Side-chain preferences of a minibinder directed at Acinetobacter TsaB

The target is Acinetobacter TsaB, a protein involved in making the tRNA modification threonylcarbamoyladenosine. The site is largely helical, with a nonpolar patch of alanine, valine and leucine side chains bordered by a tryptophan and several acidic residues.

Target sequence: MKLLALESANEQCSVSLINDSQELYFQLDERAKAQTQTILPLTEQALLQTATQLADLTAIAFSRGPGSFSGVRINAAVTQALAWSQDLPVIPVSSLQALAQAAYRLTGLQQVTAVLDARMQEVYIANFCMDDHGIMQAIDEEKLLNYEQATAYCKYKPVGSGSELIKPEHIDSSNISTQISSVIKIQATAQDIAMIARMRAVQQDWVAAEHALPVYLRDDAWKKIPEQGKSN

Starting sequence of the 78-residue binder: MRFEDLLEELKNSDNKLPVLEKIEKKFEEDGGEGSFKGLDLETLENIIFVLPDLIKSGDEAIREIVKRAFREAFRFLR

Here is the predicted structure of the unmutated complex.
């Protein structure tokens, strides 16, 4: 079972190709640039270096958001185009879940609050606990909250780009295992997308390529006004 | 004819199918490497963003031509 995972919902791009639980390819590009210029060359490298054809994949996984508006859109659109061309199913993975999974991979924490800086003094946030299969699962809704609301919503050690923007008084930061100075710098990669997607693929928990859609937790105030640029 | 001209024609056409056939042929003629390597990436992004919407709302003929067009565009990955 070969899976391709694409991550560009943040300012970085990464590609992972796995065969069952074995990583065959992983590359991270940390440049803040247009992700189409990066993710397709990385995909080509992944397929070439592993002697895999695009049609040989079982599914394509991607981070569907929340995240940067342009990064989430590009990731979903590239995934849909690749998968549609080969009649492949897709596995949309929450960016918050992928962040929680990255926190486990890097720190061993099995209970975290994933927090992404959403700009405008807001964060994307959800609380996660590890399941029996080693996959971080949300125990509550993914939300867009202001800093005060997010502080109240936070149940476990906050991780991610928004973690220093909230101040949960009930979370003890004196624990040695939770005092890792790099916790705020944790970002999800395609490795974390692939790990989550592998468990879903075993159960065929996937969708048709036409449903490779982003999730926008920010109900754009400008999108509540009829969109003027859409062609009919 | 450039991809930008075809995309503008696509936006302005009531009958999408003949324009999508031109897009498929342009991918075929320009070769796979030319479609995504060293070409106008803004145009490529526009194609990637527009064609999936046609999959969602298009009929079977439109869906099939979009599939063939992307197969041509991604042949360098095969």
């Amino acid at each position: 079972m070969k899976l391709l995972a694409l991550e560009s919902a943040n300012e970085q791009c990464s590609v992972s190709l796995i065969n069952d639980s074995q990583e065959l390819y992983f590359q991270l590009d940390e440049r803040a640039k247009a992700q189409t210029q990066t993710i397709l060359p990385l995909t080509e490298q992944a397929l070439l270096q592993t002697a895999t054809q695009l049609a040989d994949l079982t599914a394509i996984a991607f981070s569907r958001g929340p995240g940067s508006f342009s990064g989430v859109r590009i990731n979903a659109a590239v995934t849909q185009a690749l998968a549609w061309s080969q009649d492949l199913p897709v596995i949309p993975v929450s960016s918050l879940q992928a962040l929680a999974q990255a926190a486990y991979r890097l720190t061993g924490l099995q209970q975290v609050t994933a927090v992404l800086d959403a700009r405008m003094q807001e964060v994307y946030i959800a609380n996660f606990c590890m399941d029996d299969h080693g996959i971080m699962q949300a125990i509550d809704e993914e939300k867009l909250l202001n800093y005060e609301q997010a502080t109240a919503y936070c149940k476990y050690k906050p991780v991610g780009s928004g973690s220093e923007l909230i101040k949960p008084e009930h979370i003890d930061s004196s624990n040695i295992s939770t005092q890792i100075s790099s916790v705020i710098k944790i970002q999800a990669t395609a490795q974390d997308i692939a790990m989550i997607a592998r468990m879903r693929a075993v159960q065929q928990d996937w969708v048709a390529a036409e449903h490779a859609l982003p999730v926008y937790l920010r109900d754009d105030a400008w999108k509540k006004i009829p969109e003027q640029g859409k062609s009919n | 004819m450039r991809f930008e001209d075809l995309l503008e024609e696509l936006k302005n056409s009531d009958n999408k199918l003949p324009v999508l056939e031109k897009i498929e042929k342009k991918f075929e003629e320009d070769g796979g490497e030319g479609s995504f390597k060293g070409l106008d990436l803004e145009t490529l992004e526009n194609i990637i963003f527009v064609l999936p919407d046609l999959i969602k709302s298009g009929d079977e003929a439109i869906r099939e031509i979009v599939k063939r067009a992307f197969r041509e565009a991604f042949r360098f990955l095969r």

All structures and outcomes described here are model predictions rather than experimental findings. The binder meets the site through helices 3 and 4 and nearby loops. Each candidate is made from, and compared with, the baseline, meaning the best design so far.

Predicted engagement of the target by the E28Q/I55M candidate is essentially unchanged, so the baseline stays. Binder position 28, in helix 2, makes no lasting contact in either form. In helix 3, Met55 keeps the isoleucine's contact with target Trp84 but loses Glu210, while binder Arg63 also lets go of Trp84, apparently at little cost.

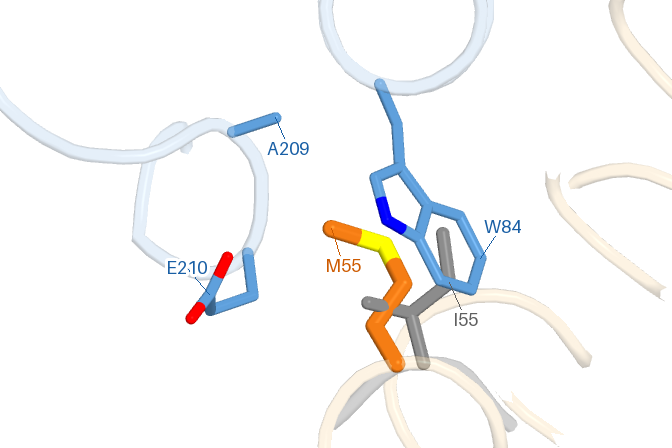
I55M, with the old side chain in gray, the new in orange, and target Trp84, Ala209 and Glu210 in blue. Dashes in these pictures mark polar contacts in a single prediction; a bond that most other predictions lack is treated as absent in the text.

K37T/I55M is predicted to impair binding and is dropped. Threonine removes the salt bridge from the binder's loop residue Lys37 to target Glu44. Although Met55 adds contact with target Gln80, binder Arg63 loses its backbone hydrogen bond to Trp84 and salt bridge to Glu210. Lost charge pairing may explain the decline.

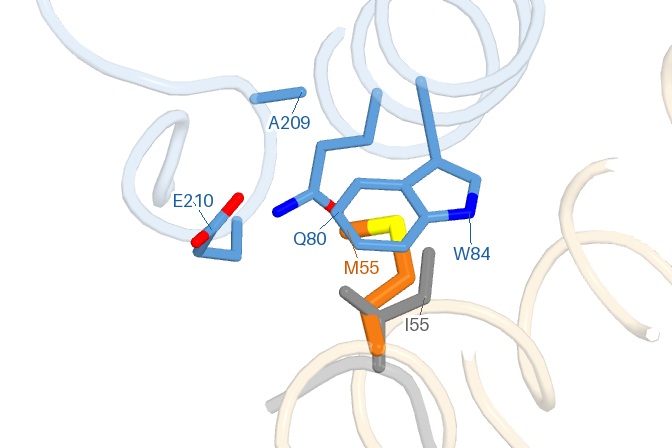
I55M beside target Gln80, Trp84 and Glu210.

The I48Q/F74L candidate is expected to bind far worse, and cannot be placed reliably on the target. In the baseline, Ile48 of helix 3 covers target Ala77 and Val78, and Phe74 of helix 4 covers Ala81 and Leu82. A polar amide and a smaller hydrophobe plausibly fit this patch poorly, though their effects cannot be separated.

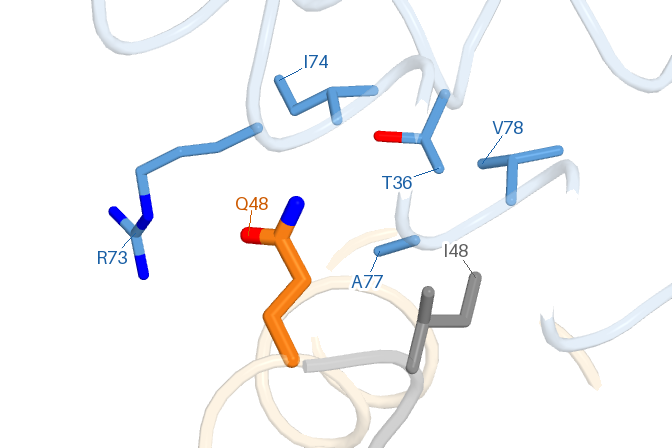
I48Q overlaid on the baseline pose, near target Ile74, Ala77 and Val78.

Modelled engagement persists about unchanged with F36M/F76H, and neither loop replacement is kept. Met36 rests against target Leu40 as phenylalanine did, while His76 exchanges packing against target Glu44 for a hydrogen bond. Neither position seems to require phenylalanine.

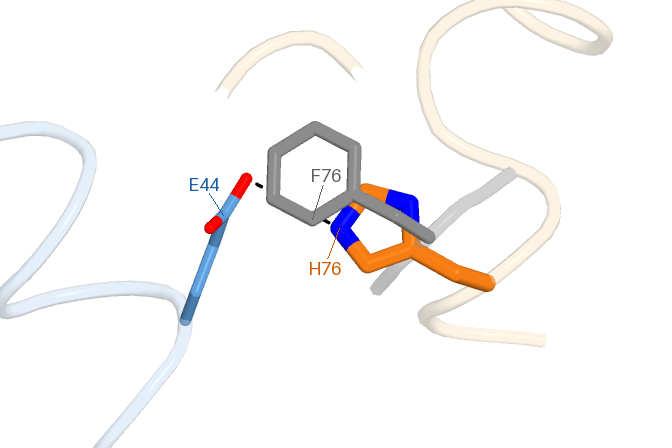
F76H beside target Glu44.

R63E/R71Y weakens predicted binding. These helix 4 arginines form salt bridges with target Glu210 and Asp87, respectively, and hydrogen bonds with Trp84 and Ser85. Their replacements do little: Glu63 has no stable partner, and Tyr71 only grazes target Ser85 and Gln86. Positive charge probably suits this acidic edge.

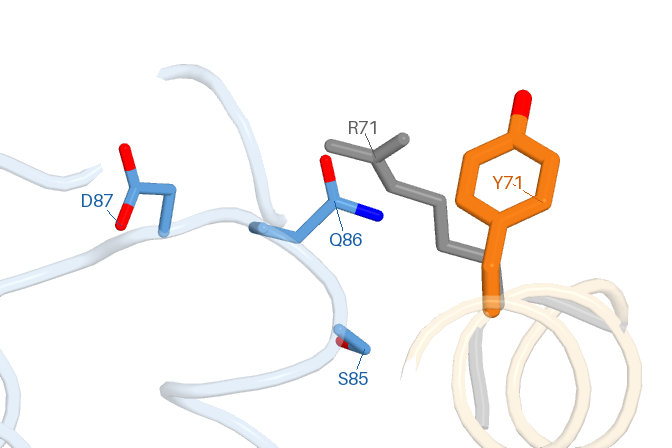
R71Y beside target Ser85, Gln86 and Asp87.

The L51M candidate is predicted to bind better and becomes the baseline. Leu51 in helix 3 has no persistent target contact, whereas methionine reaches target Ala81 and Trp84. Its longer, flexible side chain presumably covers nonpolar surface that leucine misses.

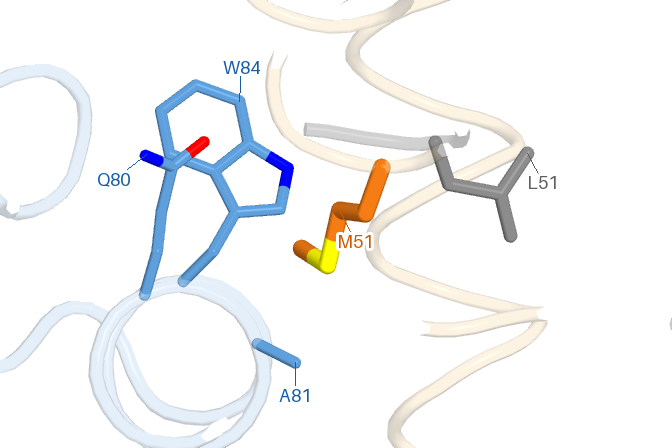
L51M beside target Gln80, Ala81 and Trp84.

Computed engagement wanes with R63L/F70S. Leu63 still touches target Trp84 but gives up the hydrogen bond there and the salt bridge to Glu210. Also in helix 4, Ser70 merely brushes the target where Phe70 lay against its Ala81. Either loss could contribute, and new contacts from helix 3 apparently do not compensate.

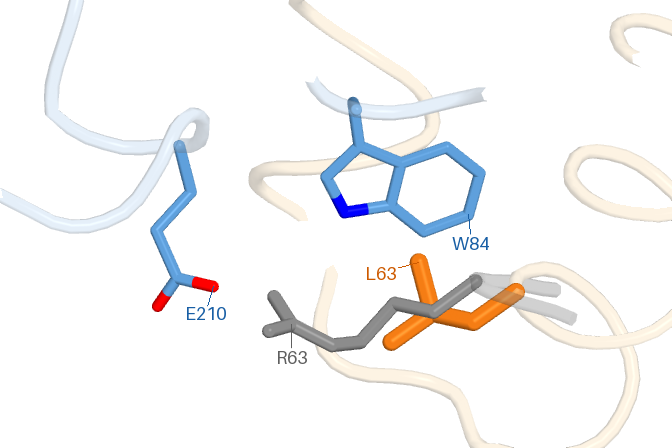
R63L beside target Trp84 and Glu210.

F49W is expected to impair binding. In helix 3, tryptophan retains the phenylalanine's contacts with target Arg73 and Ile74 and adds Ser70, while binder Lys67 loses contact with target Ser85. The contacts offer no clear explanation, although the larger ring may be harder to accommodate.

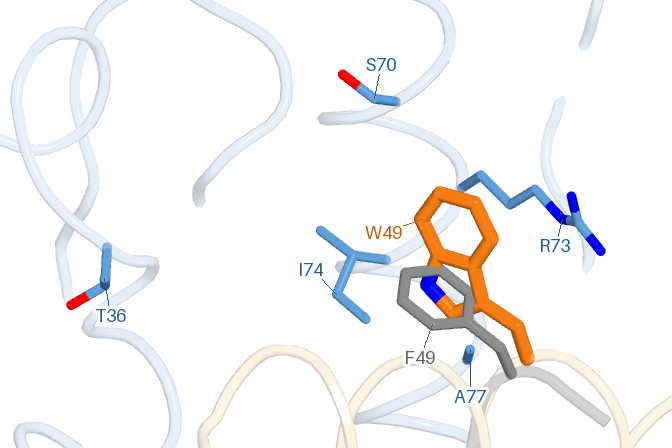
F49W beside target Ser70, Arg73 and Ile74.

The G34Y/R78E candidate binds worse in the prediction. The binder's loop residues Gly34 and Arg78 only skim the target, at Glu44 and at Gln53 and Leu54 respectively, and neither replacement holds a contact. Such faint interactions explain little, but reduced loop flexibility or added negative charge might matter.

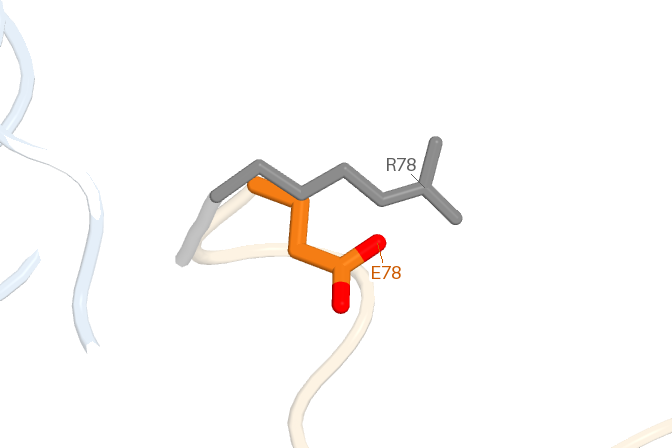
R78E, with no target residue close enough to be drawn.

Predicted engagement falls sharply with I48V/F70H, leaving no dependable binding arrangement. Baseline Ile48 spans target Ala77, Val78 and Ala81, and binder Phe70 also meets Ala81. Shortening one side chain while making the other more polar probably undermines their shared hydrophobic contact.

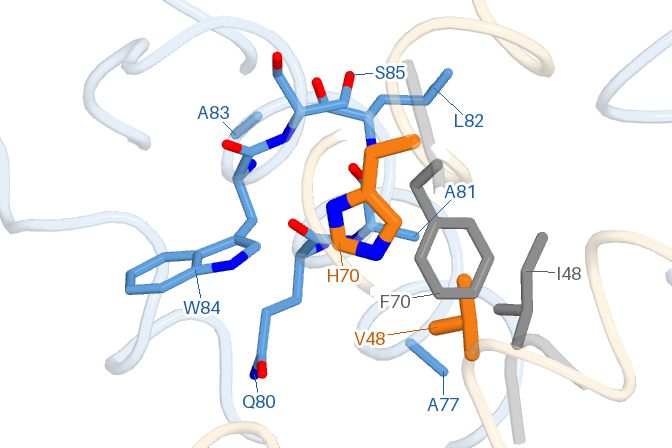
I48V/F70H overlaid on the baseline pose, near target Ala77, Ala81 and Trp84.

E45S/K67H greatly impairs modelled binding. In helix 3, Ser45 trades packing against target Thr36 for a hydrogen bond to its backbone. In helix 4, His67 bonds to the backbone of target Trp84 but lacks the lysine's salt bridge to Asp87, which binder Arg71 also releases. The new hydrogen bonds seem a poor exchange for this charge pairing, although neither replacement is tested alone.

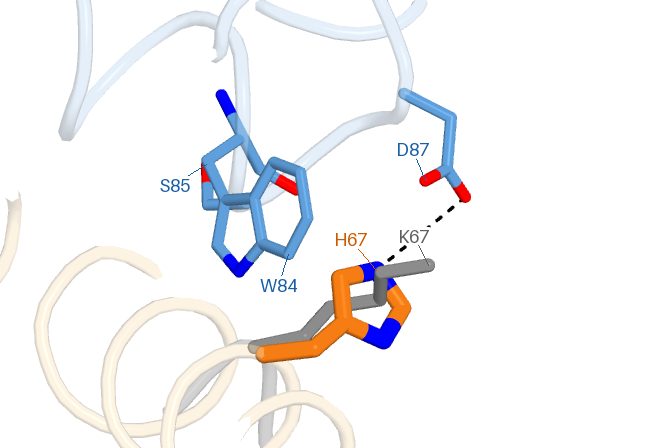
K67H beside target Trp84, Ser85 and Asp87.

The F49M/L77F candidate is expected to bind better, and both replacements join Met51 in the baseline. Met49 preserves the contacts with target Arg73 and Ile74. In the binder's terminal loop, Phe77 keeps the leucine's contacts with target Glu44, Leu47 and Leu54, reaches Leu82, and forms a backbone-to-backbone hydrogen bond with Leu54. A better seated loop is one plausible cause, but either replacement may contribute.

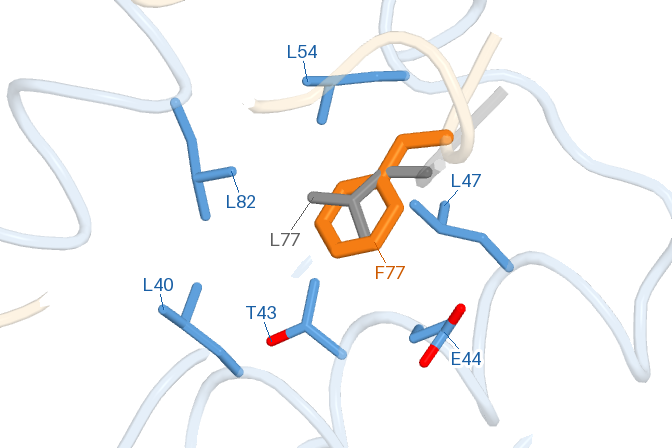
L77F among target Glu44, Leu47, Leu54 and Leu82.

Computed engagement drops steeply with I48T/F70A. Thr48 retains target Val78 but loses Ala77 and Ala81, and binder Ala70 retains target Ser85 but likewise loses Ala81. As with the earlier paired change here, smaller or more polar side chains appear unable to cover the nonpolar patch adequately.

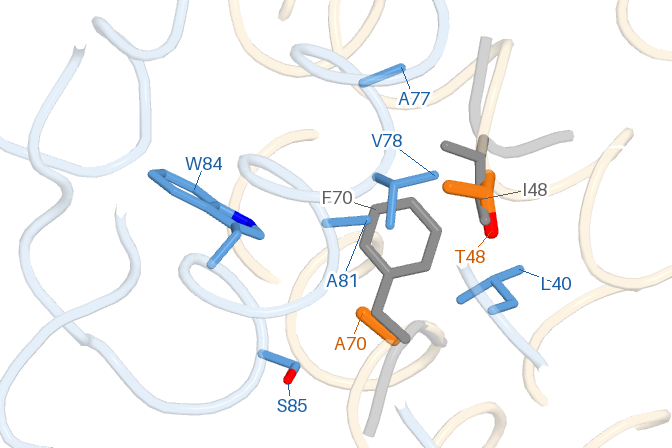
I48T/F70A beside target Ala77, Val78, Ala81 and Ser85.

L41H/I65V is predicted to improve binding, and both replacements are carried forward. His41 in helix 3 lies against target Pro41, as leucine did, and adds a hydrogen bond to target Glu44. Binder position 65, in helix 4, has no lasting target contact before or after. The new bond is an attractive explanation, though an indirect effect of Val65 remains possible.

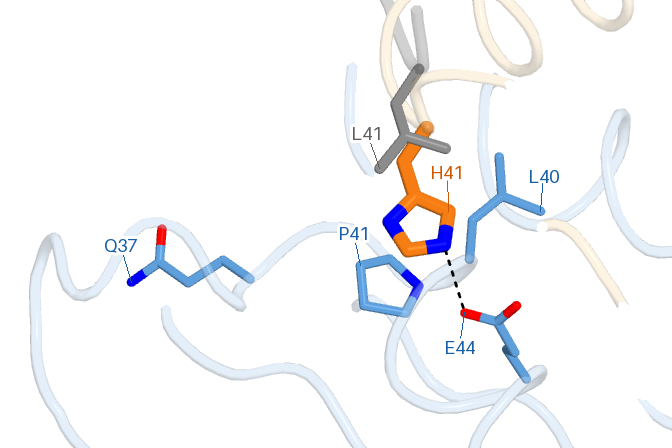
L41H beside target Leu40, Pro41 and Glu44.

With I55M alone, the candidate is modelled to bind worse. Met55 keeps target Gln80 and Trp84 but loses Glu210, and binder Arg63 loses both its hydrogen bond to Trp84 and its salt bridge to Glu210. That bridge also disappears in K37T/I55M but survives in the neutral E28Q/I55M, suggesting that methionine is costly when it disturbs this pairing.

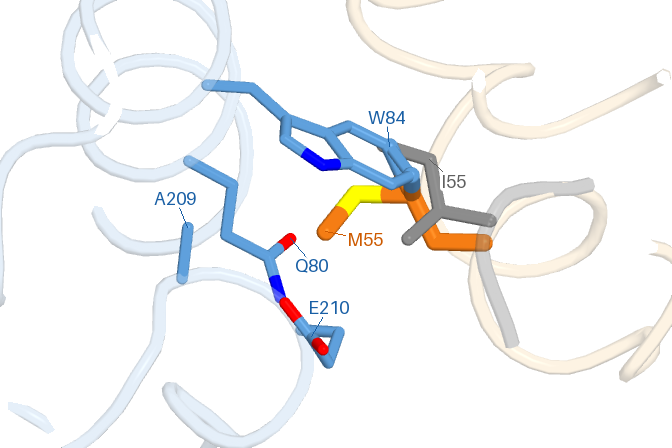
I55M beside target Gln80, Trp84, Ala209 and Glu210.

Predicted engagement wanes with F70I, so the baseline stands. Isoleucine touches target Ala81 and Ser85 just as phenylalanine does, but binder Arg63 loses its hydrogen bond to target Trp84, and binder Phe74 its contact with Ser85. The aromatic ring may help seat helix 4 as a whole.

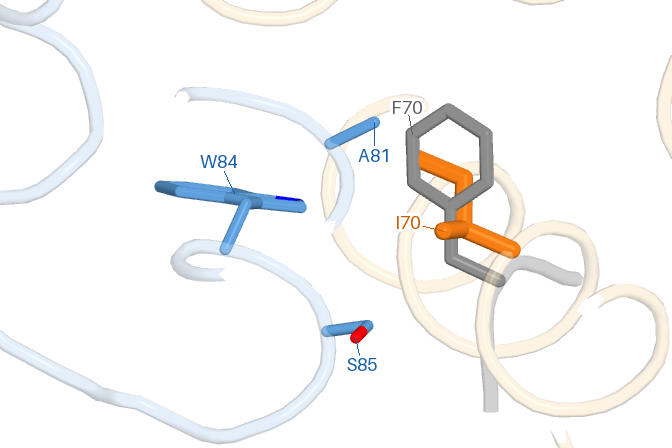
F70I beside target Ala81, Trp84 and Ser85.

The best design therefore carries L41H/F49M/L51M/I65V/L77F. It is predicted to bind far better than the starting design, with a confidently modelled interface.

Its sequence is: MRFEDLLEELKNSDNKLPVLEKIEKKFEEDGGEGSFKGLDHETLENIIMVMPDLIKSGDEAIREVVKRAFREAFRFFR

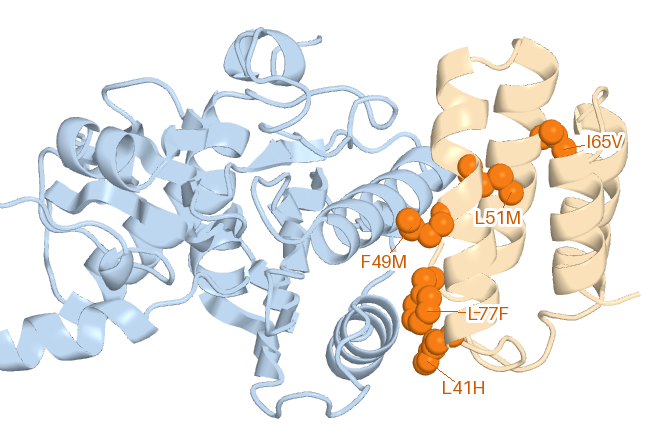
The whole final complex, with the target in pale blue, the binder in pale orange, and side chains that differ from the start as orange spheres.

The predictions favor a binder that covers target Ala77, Val78, Ala81 and Leu82 with substantial hydrophobic side chains, here Ile48, Phe70 and Phe74. Every candidate that makes these smaller or more polar fares worse, although only position 70 is tested alone. Nearby on the binder, they favor isoleucine at 55, methionine or phenylalanine over tryptophan at 49, and methionine at 51, even though its direct contacts do not persist in the final model.

Around this center, the predictions favor positive charge at binder positions 63, 67 and 71, facing the target's Asp87 and Glu210 edge. A hydrogen-bonding His41 near target Glu44 and an aromatic Phe77 against target Leu47 and Leu54 also appear suitable, each on the evidence of a paired replacement. The changes to avoid are those that thin the hydrophobic center or strip helix 4 of its salt bridges, even when they offer new contacts in return.